A minibinder against a Cyclobacteriaceae 4'-phosphopantetheinyl transferase superfamily protein

The surface covered by the binder was a mostly helical face of the target, a 4'-phosphopantetheinyl transferase superfamily protein from Cyclobacteriaceae, where arginines and lysines bordered a hydrophobic patch. All structures and binding effects described here were computed, not measured.

Target sequence: MKSFIGTDIESIERFQRLWTKKPHLLEKLFFSSELEKAKSSNHSAKHLTGLWCAKEAVLKAFAPVLELEVTLIEITKNPKGYPEAIIHHSEISSINYHLSISISHTGEMATATALVQILR

Starting binder, 68 residues: QRDAAFSRRFQALFEAVEELIDEPDDPDRLAVAEFLYEILQRFGSRSTRRYLRRMRRLLERQIQRRRQ

A model of the two together, with the target as the first chain:
Amino acid sequence: MKSFIGTDIESIERFQRLWTKKPHLLEKLFFSSELEKAKSSNHSAKHLTGLWCAKEAVLKAFAPVLELEVTLIEITKNPKGYPEAIIHHSEISSINYHLSISISHTGEMATATALVQILR
Amino acid sequence: QRDAAFSRRFQALFEAVEELIDEPDDPDRLAVAEFLYEILQRFGSRSTRRYLRRMRRLLERQIQRRRQ
């Protein structure tokens, strides 16, 4: 079994400015499911920044195995509240893997880590 | 004349950066343009590389004018 790790960190203020100045462009970066959830949260920009970090972390973790585009990675939550991802790539079903994601925030920053475990 | 190889998503973000660069009277707009440019680099390919390099030079020029 081979394991690969990706991580990312991003300023919440940058997404706050994008949300404020060009909100329609968020539809080019996020899935509708992600935007609907963010709009219902207490802090939409903070939520989206965490999701973006998760997408980047997953992309980096998968890079040795499958080249992904960051906007094809949809972050979801399982029933226990942990983040998961749906990867919208035609070849993803041919890869036997486990994916783990963790997202954290401070008052100014969001970060995420992704672990991809390739199964035999 | 846009390259037919551009994805619709890339084109939308690229146009947004161009719009923000062309109206640089708001420092927050330049900050948003800079962020979107960094995101666009995630979509970069060999066919988009020269367009992104030109855009970066324009952005840096506008940012430097604001600092002076």
């Amino acid at each position: 079994m081979k394991s690969f790790i990706g991580t990312d960190i991003e300023s919440i203020e940058r997404f706050q400015r994008l949300w404020t100045k060009k909100p329609h462009l968020l539809e080019k970066l996020f899935f509708s499911s992600e935007l609907e959830k963010a709009k219902s949260s207490n802090h939409s920009a903070k939520h989206l920044t965490g999701l973006w970090c998760a997408k980047e972390a997953v992309l980096k973790a998968f890079a040795p195995v499958l080249e992904l585009e960051v906007t094809l990675i949809e972050i979801t939550k399982n029933p226990k509240g942990y983040p998961e991802a749906i990867i919208h790539h035609s070849e993803i079903s041919s890869i036997n893997y486990h994916l783990s994601i963790s997202i954290s925030h401070t008052g100014e920053m969001a970060t995420a880590t992704a672990l991809v475990q390739i199964l035999r | 004349q846009r390259d037919a190889a551009f994805s619709r998503r890339f084109q939308a973000l690229f146009e947004a950066v161009e719009e923000l660069i062309d109206e640089p009277d708001d420092p927050d707009r330049l900050a948003v343009a800079e962020f979107l440019y960094e995101i666009l680099q995630r979509f970069g390919s060999r066919s988009t590389r020269r367009y992104l390099r030109r855009m970066r030079r324009l952005l840096e020029r506008q940012i430097q004018r604001r600092r002076q």

The binder's first helix lay along target Lys22, Leu25, Lys28 and Leu29. Its second ran from target Arg17 and Lys21, across Phe15 and Leu18, to Trp52 and Glu56. Each design was made from, and compared with, the best so far, called the working design. Substitutions were carried forward only when a design ranked higher.

1. E19G+F35M removed a salt bridge to target Lys22 and a ring lying against target Glu10, Arg14 and Phe15. The design ranked far lower than the starting binder. The model could not place it reliably, leaving no new contacts to interpret. Glycine may have loosened the first helix, and methionine may have replaced the ring poorly.

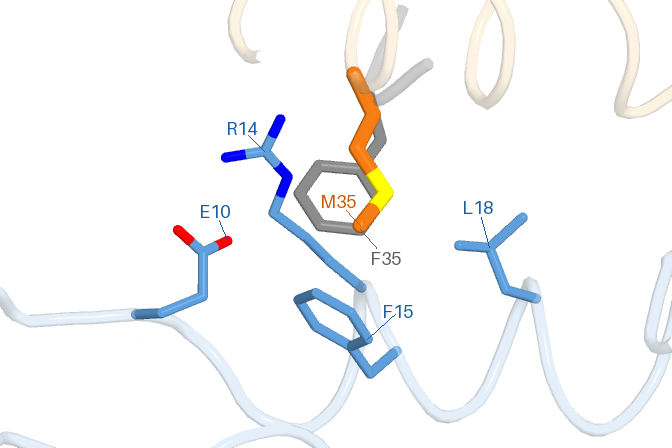
F35M beside target Glu10, Arg14, Phe15 and Leu18, with the old side chain gray, the new one orange and the target's residues blue. The close-ups each come from a single predicted structure, whose polar contacts are dashed; only those that persist from model to model count as bonds in the text.

2. L20D+F35Y changed a leucine resting against target Lys22 and added a hydroxyl to the ring beside target Glu10, Arg14 and Phe15. By the model, this design was far less likely to bind. Again no dependable arrangement emerged. Both substitutions put polar groups where there had been hydrocarbon, and either could have been costly to bury.

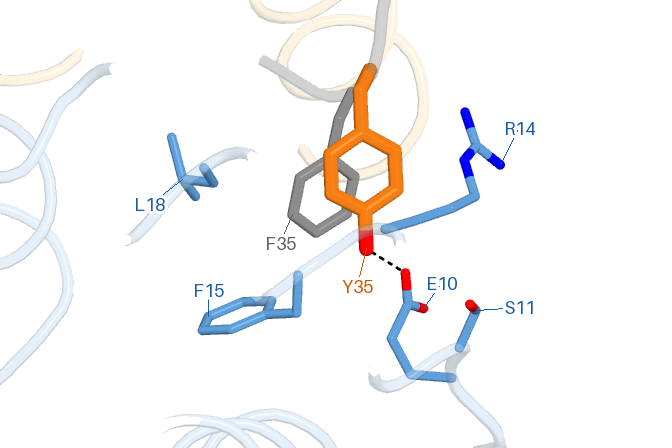
F35Y among target Glu10, Ser11, Arg14, Phe15 and Leu18.

3. V32I+F43H altered a valine touching target Arg17 and Lys21 and a phenylalanine touching target Thr71. It ranked higher and became the working design. Binder Ile32 additionally reached target Leu18, while binder His43 hydrogen-bonded to target Glu56 and met Val70. Fuller hydrophobic packing, a polar partner for the glutamate, or both probably outweighed the first helix's lost contacts with target Lys22.

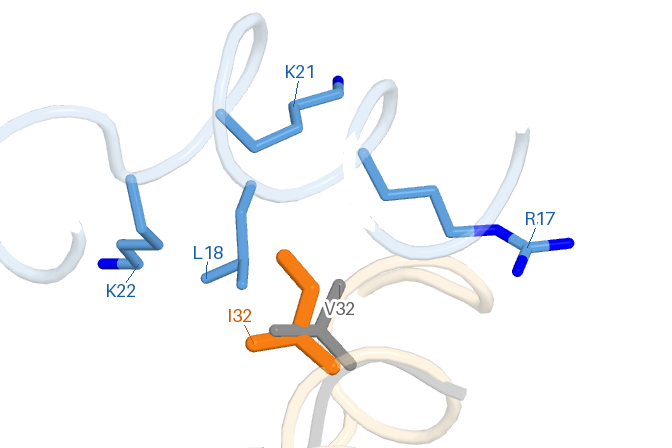
V32I with target Arg17, Leu18, Lys21 and Lys22.

4. L20F+I32A enlarged a leucine that now only grazed target Lys22 and shortened the isoleucine against target Arg17, Leu18 and Lys21. The pair was computed to be strongly unfavorable. Binder Phe20 settled against target Lys22, but binder Ala32 scarcely reached target Arg17 and Leu18. Lost bulk at position 32 seemed the likelier cause.

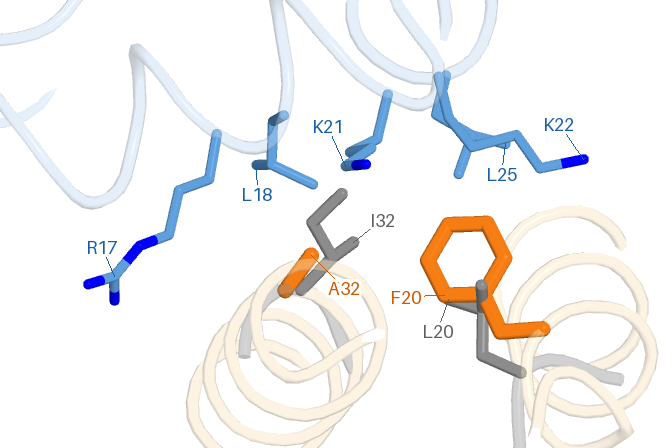
I32A and L20F with target Arg17, Leu18, Lys21, Lys22 and Leu25.

5. R9D+A31K reversed the charge of an arginine touching target Thr71 and replaced an alanine against target Arg17. The ranking hardly moved. Binder Asp9 formed a salt bridge with target Lys28, whereas binder Lys31 brought positive charge close to target Arg17. The attraction and repulsion may have cancelled.

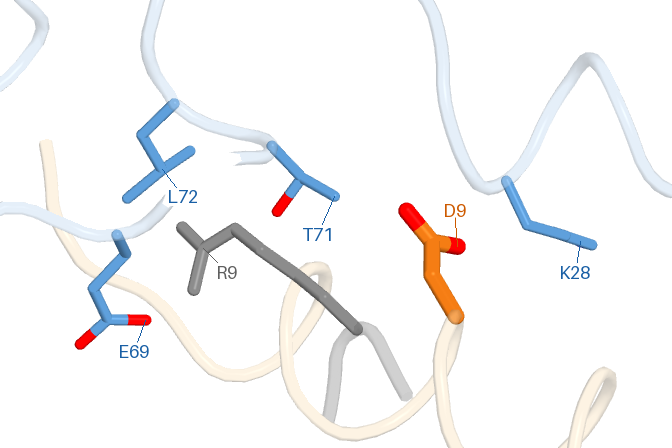
R9D near target Lys28, Glu69, Thr71 and Leu72.

6. A12L+L36M lengthened an alanine against target Lys28 and exchanged a leucine against target Leu18. The model found the design about as likely to bind as before. Both contacts persisted, and binder Met36 also reached target Leu29, although binder Ala16 drew away from target Leu25. Both positions apparently had room for other nonpolar side chains.

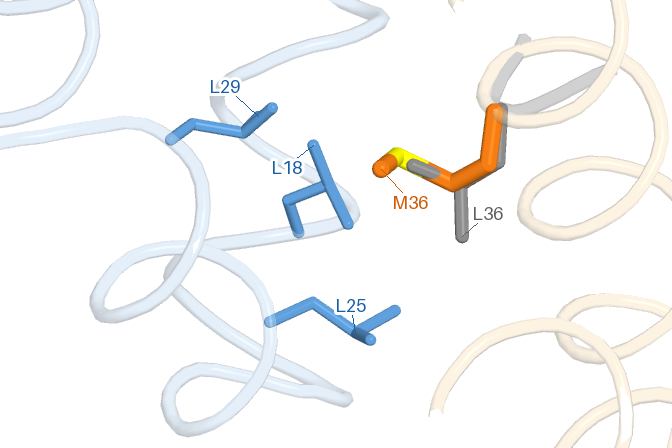
L36M beside target Leu18, Leu25 and Leu29.

7. F10L+F35I replaced the ring on target Thr71 and the ring spanning target Glu10, Arg14, Phe15 and Leu18. This design ranked lower. The binder shifted, its Leu10 only brushing target Glu69 and Thr71, and its Ile35 meeting target Arg14, Arg17 and Leu18 but missing Glu10 and Phe15. A short, branched side chain probably could not cover the same ground, though either substitution may have contributed.

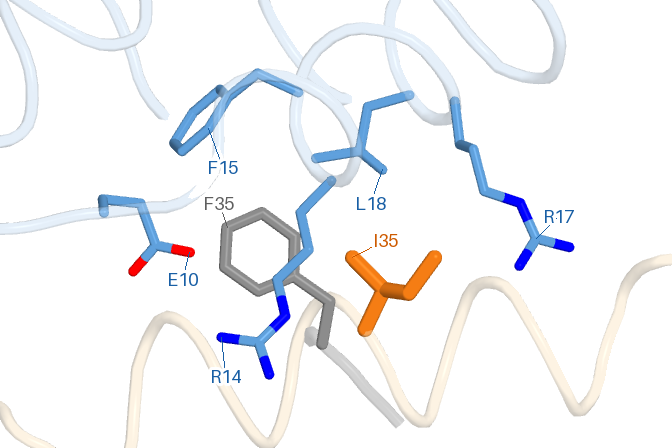
F35I with target Glu10, Arg14, Phe15, Arg17 and Leu18.

8. E23N+R49E changed a loop glutamate and a third-helix arginine, neither in regular contact with the target. The pair was computed to be neutral. The new side chains also stayed off the interface, which probably explains why their altered charges mattered so little.

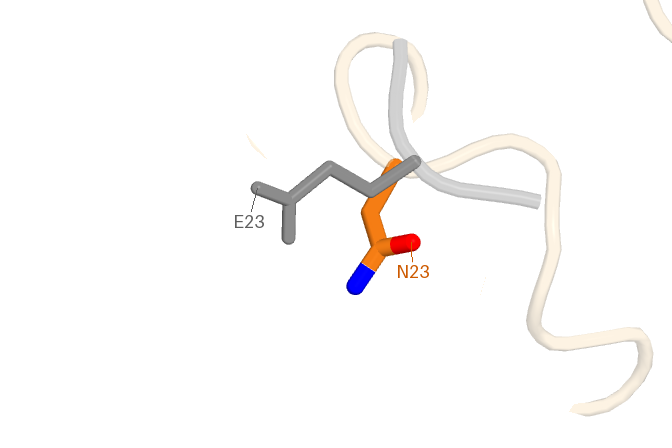
E23N, with no target residue close enough to be drawn.

9. A12Y+I39V enlarged the alanine on target Lys28 and trimmed an isoleucine touching target Leu29 and Trp52. It ranked about level with the working design. Binder Tyr12 covered target Leu25 as well as Lys28, while binder Val39 kept only target Trp52. Packing gained on one helix may have balanced packing lost on the other.

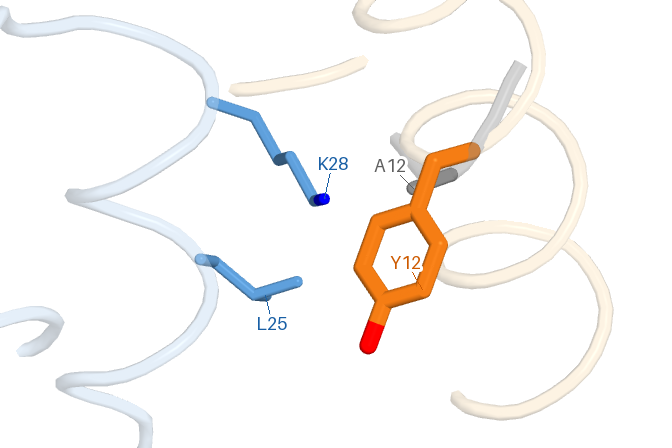
A12Y beside target Leu25 and Lys28.

10. F35M+L36I changed the ring across target Glu10, Arg14, Phe15 and Leu18, together with the neighboring leucine on target Leu18. The design ranked far lower. In a shifted pose, binder Met35 retained only target Arg14 and Leu18, binder Ile36 touched target Leu18 and Leu25, and binder Asp28 lost its salt bridge to target Arg17. Since design 1 also carried F35M, the missing ring was the main suspect.

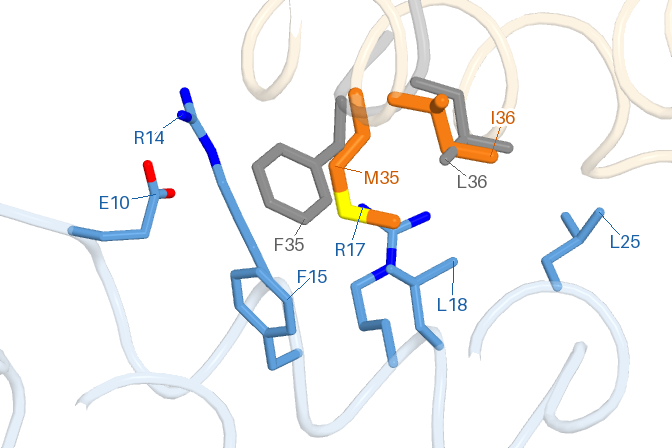
F35M and L36I with target Glu10, Arg14, Phe15, Arg17, Leu18 and Leu25.

11. R9I+L13Y replaced the arginine on target Thr71 and a leucine against target Lys28 and Leu29. Predicted binding was essentially unchanged. The binder moved, its Ile9 reaching target Leu29 and Thr71 while its Tyr13 found no lasting partner. New contacts from binder Arg8 and Gln11 to target Lys28 suggested that the first helix could compensate by reseating itself.

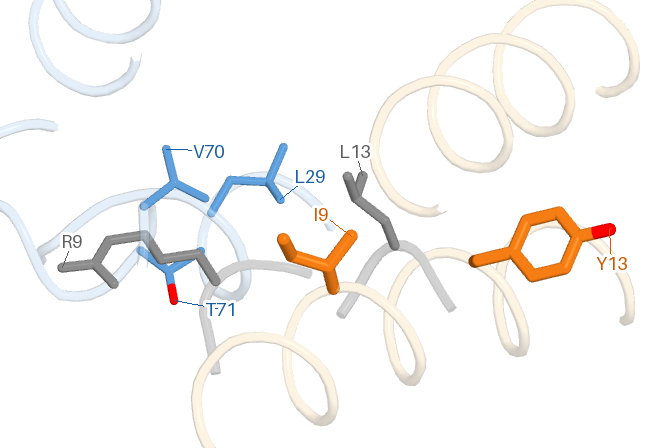
R9I and L13Y near target Leu29, Val70 and Thr71, with the old binder laid onto the new pose.

12. D3R+R29D reversed the charges of an aspartate off the interface and an arginine close to target Lys22. The pair was computed to be favorable and joined V32I+F43H in the working design. Binder Asp29 formed a salt bridge with target Lys22, and turning repulsion into attraction was the likeliest benefit. Binder Arg3 had no consistent partner, although nearby Ser7 gained hydrogen bonding to target Glu69.

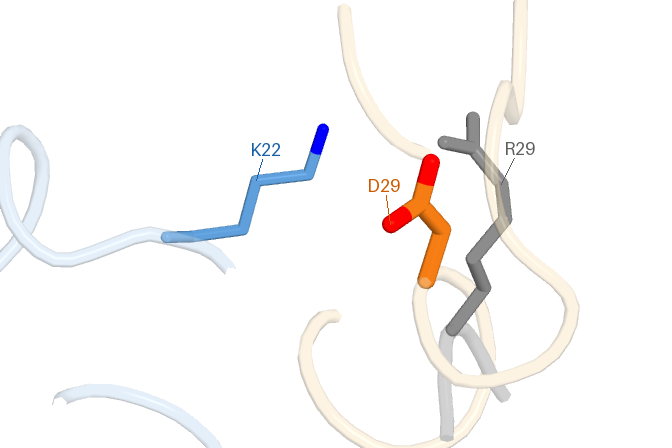
R29D beside target Lys22.

13. F6K+D28W replaced a phenylalanine skimming target Glu69 and an aspartate salt-bridged to target Arg17 and Lys21. The design ranked about the same as the new working design. Binder Lys6 remained marginal, and binder Trp28 lay against target Arg17 and Lys21. Contact between the indole and those long, positive side chains may have made up for the lost salt bridges.

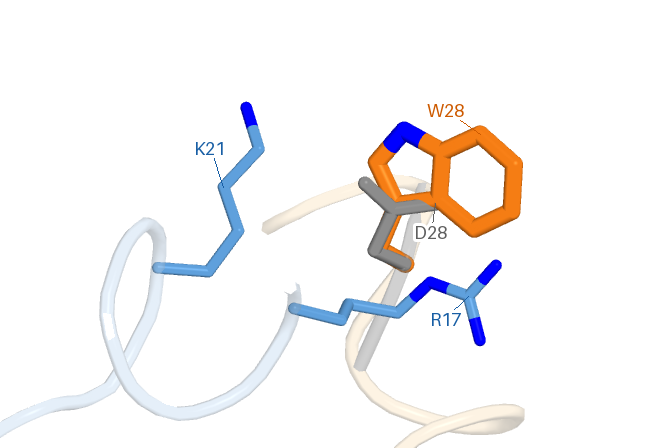
D28W with target Arg17 and Lys21.

14. D28E+E38L lengthened the aspartate paired with target Arg17 and Lys21 and removed a glutamate paired with target Arg14. By the model, binding was about equally likely. Binder Glu28 preserved its salt bridges, while binder Leu38 made no sustained contact. The bridge to target Arg14 thus appeared dispensable, perhaps because water competes well for such charges.

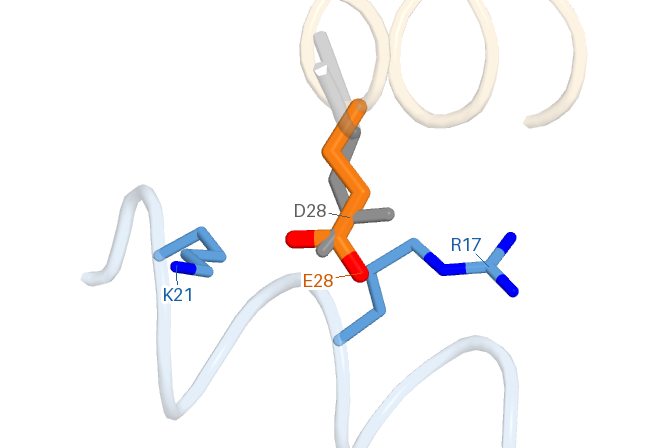
D28E with target Arg17 and Lys21.

15. A16G+F35A cut back an alanine lightly touching target Leu25 and Lys28 and the ring against target Arg14, Phe15 and Leu18. The result was computed to be highly unfavorable. Binder Ala35 reached only target Arg14, and binder Gly16 just grazed target Leu25. Uncovering the hydrophobic patch was probably the larger cost, though glycine may also have weakened the helix.

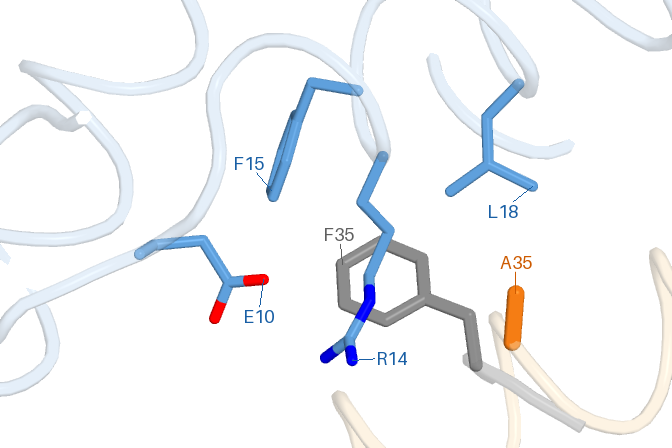
F35A with target Glu10, Arg14, Phe15 and Leu18.

16. A16N+I32W enlarged the alanine near target Leu25 and Lys28 and the isoleucine against target Arg17, Leu18 and Lys22. The model judged this design much less likely to bind. It found no convincing placement, so contacts offered no explanation. Tryptophan may have overfilled the space at position 32, and asparagine is also a poor helix former.

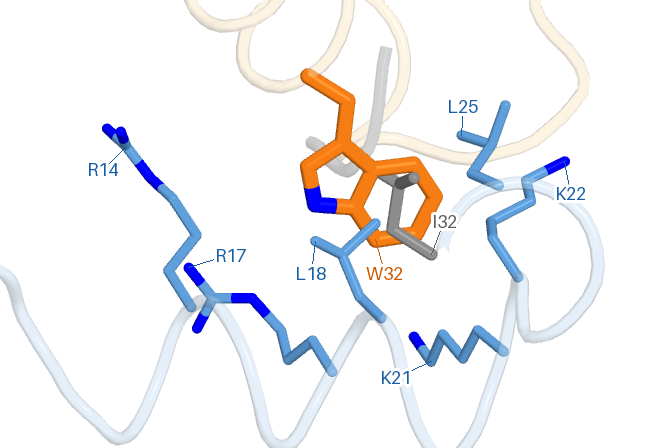
I32W among target Arg14, Arg17, Leu18, Lys21, Lys22 and Leu25.

17. L20T+D26S changed a leucine in glancing contact with target Lys22 and Leu25 and a loop aspartate salt-bridged to target Lys21. It ranked lower. Binder Thr20 only brushed target Leu25, and binder Ser26 no longer held the target. The lost charge pair was a plausible cause, although threonine's weaker helix preference could have contributed.

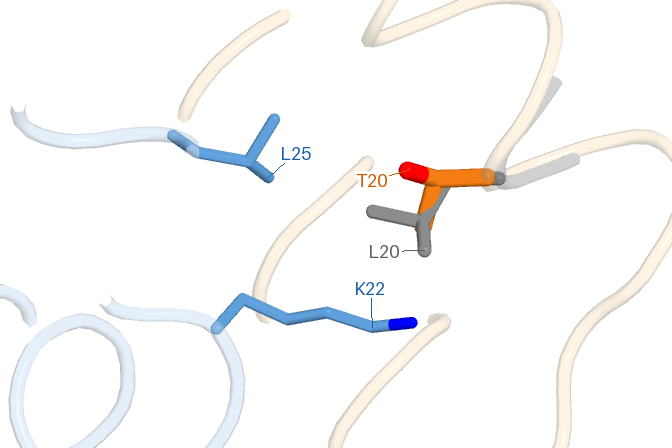
L20T near target Lys22 and Leu25.

18. A12S+R42K altered the alanine on target Lys28 and an arginine salt-bridged to target Glu56. The computed effect was negligible. Binder Ser12 hydrogen-bonded to target Lys28, and binder Lys42 paired with target Asp8 and Glu56 but approached the like-charged Lys60. Either positive side chain seemed to suit this acidic spot.

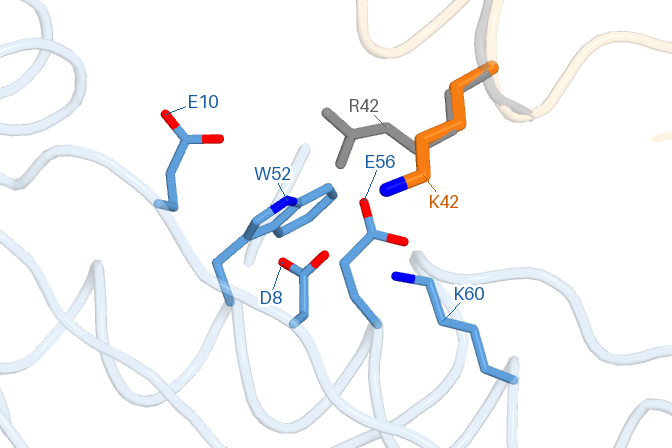
R42K with target Asp8, Glu10, Trp52, Glu56 and Lys60.

19. F10M+A31I replaced a phenylalanine then resting on target Glu69 and the alanine against target Arg17. The design ranked higher, and both substitutions were kept. Binder Met10 lay against target Thr71, binder Ile31 stayed on target Arg17, and binder Ile32 regained target Lys21. Isoleucine may have covered the arginine's aliphatic stem without the repulsion that lysine brought in design 5, but its effect was not separated from methionine's.

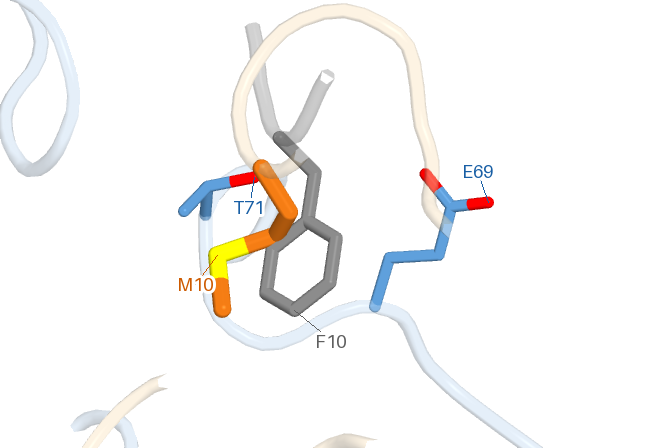
F10M beside target Glu69 and Thr71.

Design 19 was the best overall. It carried D3R+F10M+R29D+A31I+V32I+F43H, ranked far higher than the starting binder and had a confidently predicted interface.

Final binder: QRRAAFSRRMQALFEAVEELIDEPDDPDDLIIAEFLYEILQRHGSRSTRRYLRRMRRLLERQIQRRRQ

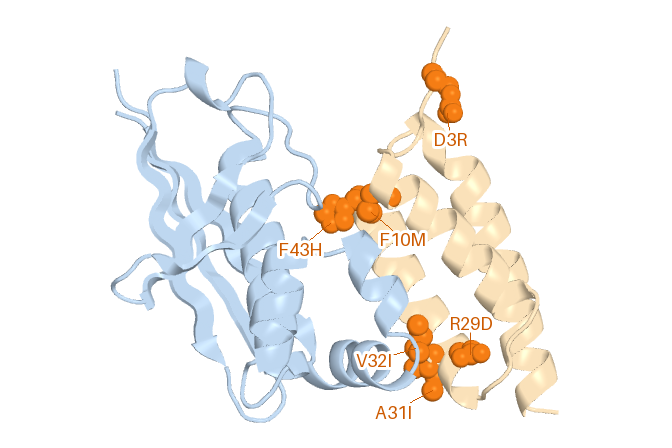
The whole final complex, with the target pale blue, the binder pale orange and the side chains that differ from the start as orange spheres.

Taken together, the predictions favored a hydrophobic core on the binder's second helix, although the paired substitutions make each assignment an inference. They favored phenylalanine at position 35, over target Arg14, Phe15 and Leu18: every design with methionine, tyrosine, isoleucine or alanine there ranked lower, most of them far lower. At position 32 they favored a medium, branched side chain such as isoleucine, with nonpolar residues at 31, 36 and 39 around it.

Around that core, the model preferred complementary charge. Acidic binder residues at 26 and 29 faced target Lys21 and Lys22, while a positive residue at 42 and histidine at 43 faced target Glu56. Methionine at binder position 10 accompanied a gain, and positions 9, 12, 13, 28 and 38 tolerated quite different side chains. The predictions argued against replacing binder Phe35, making position 32 very small or very large, or placing positive charge opposite target Lys22. Substitutions at binder positions 16, 19, 20 and 26 also warrant caution, since they appeared only in designs that ranked lower.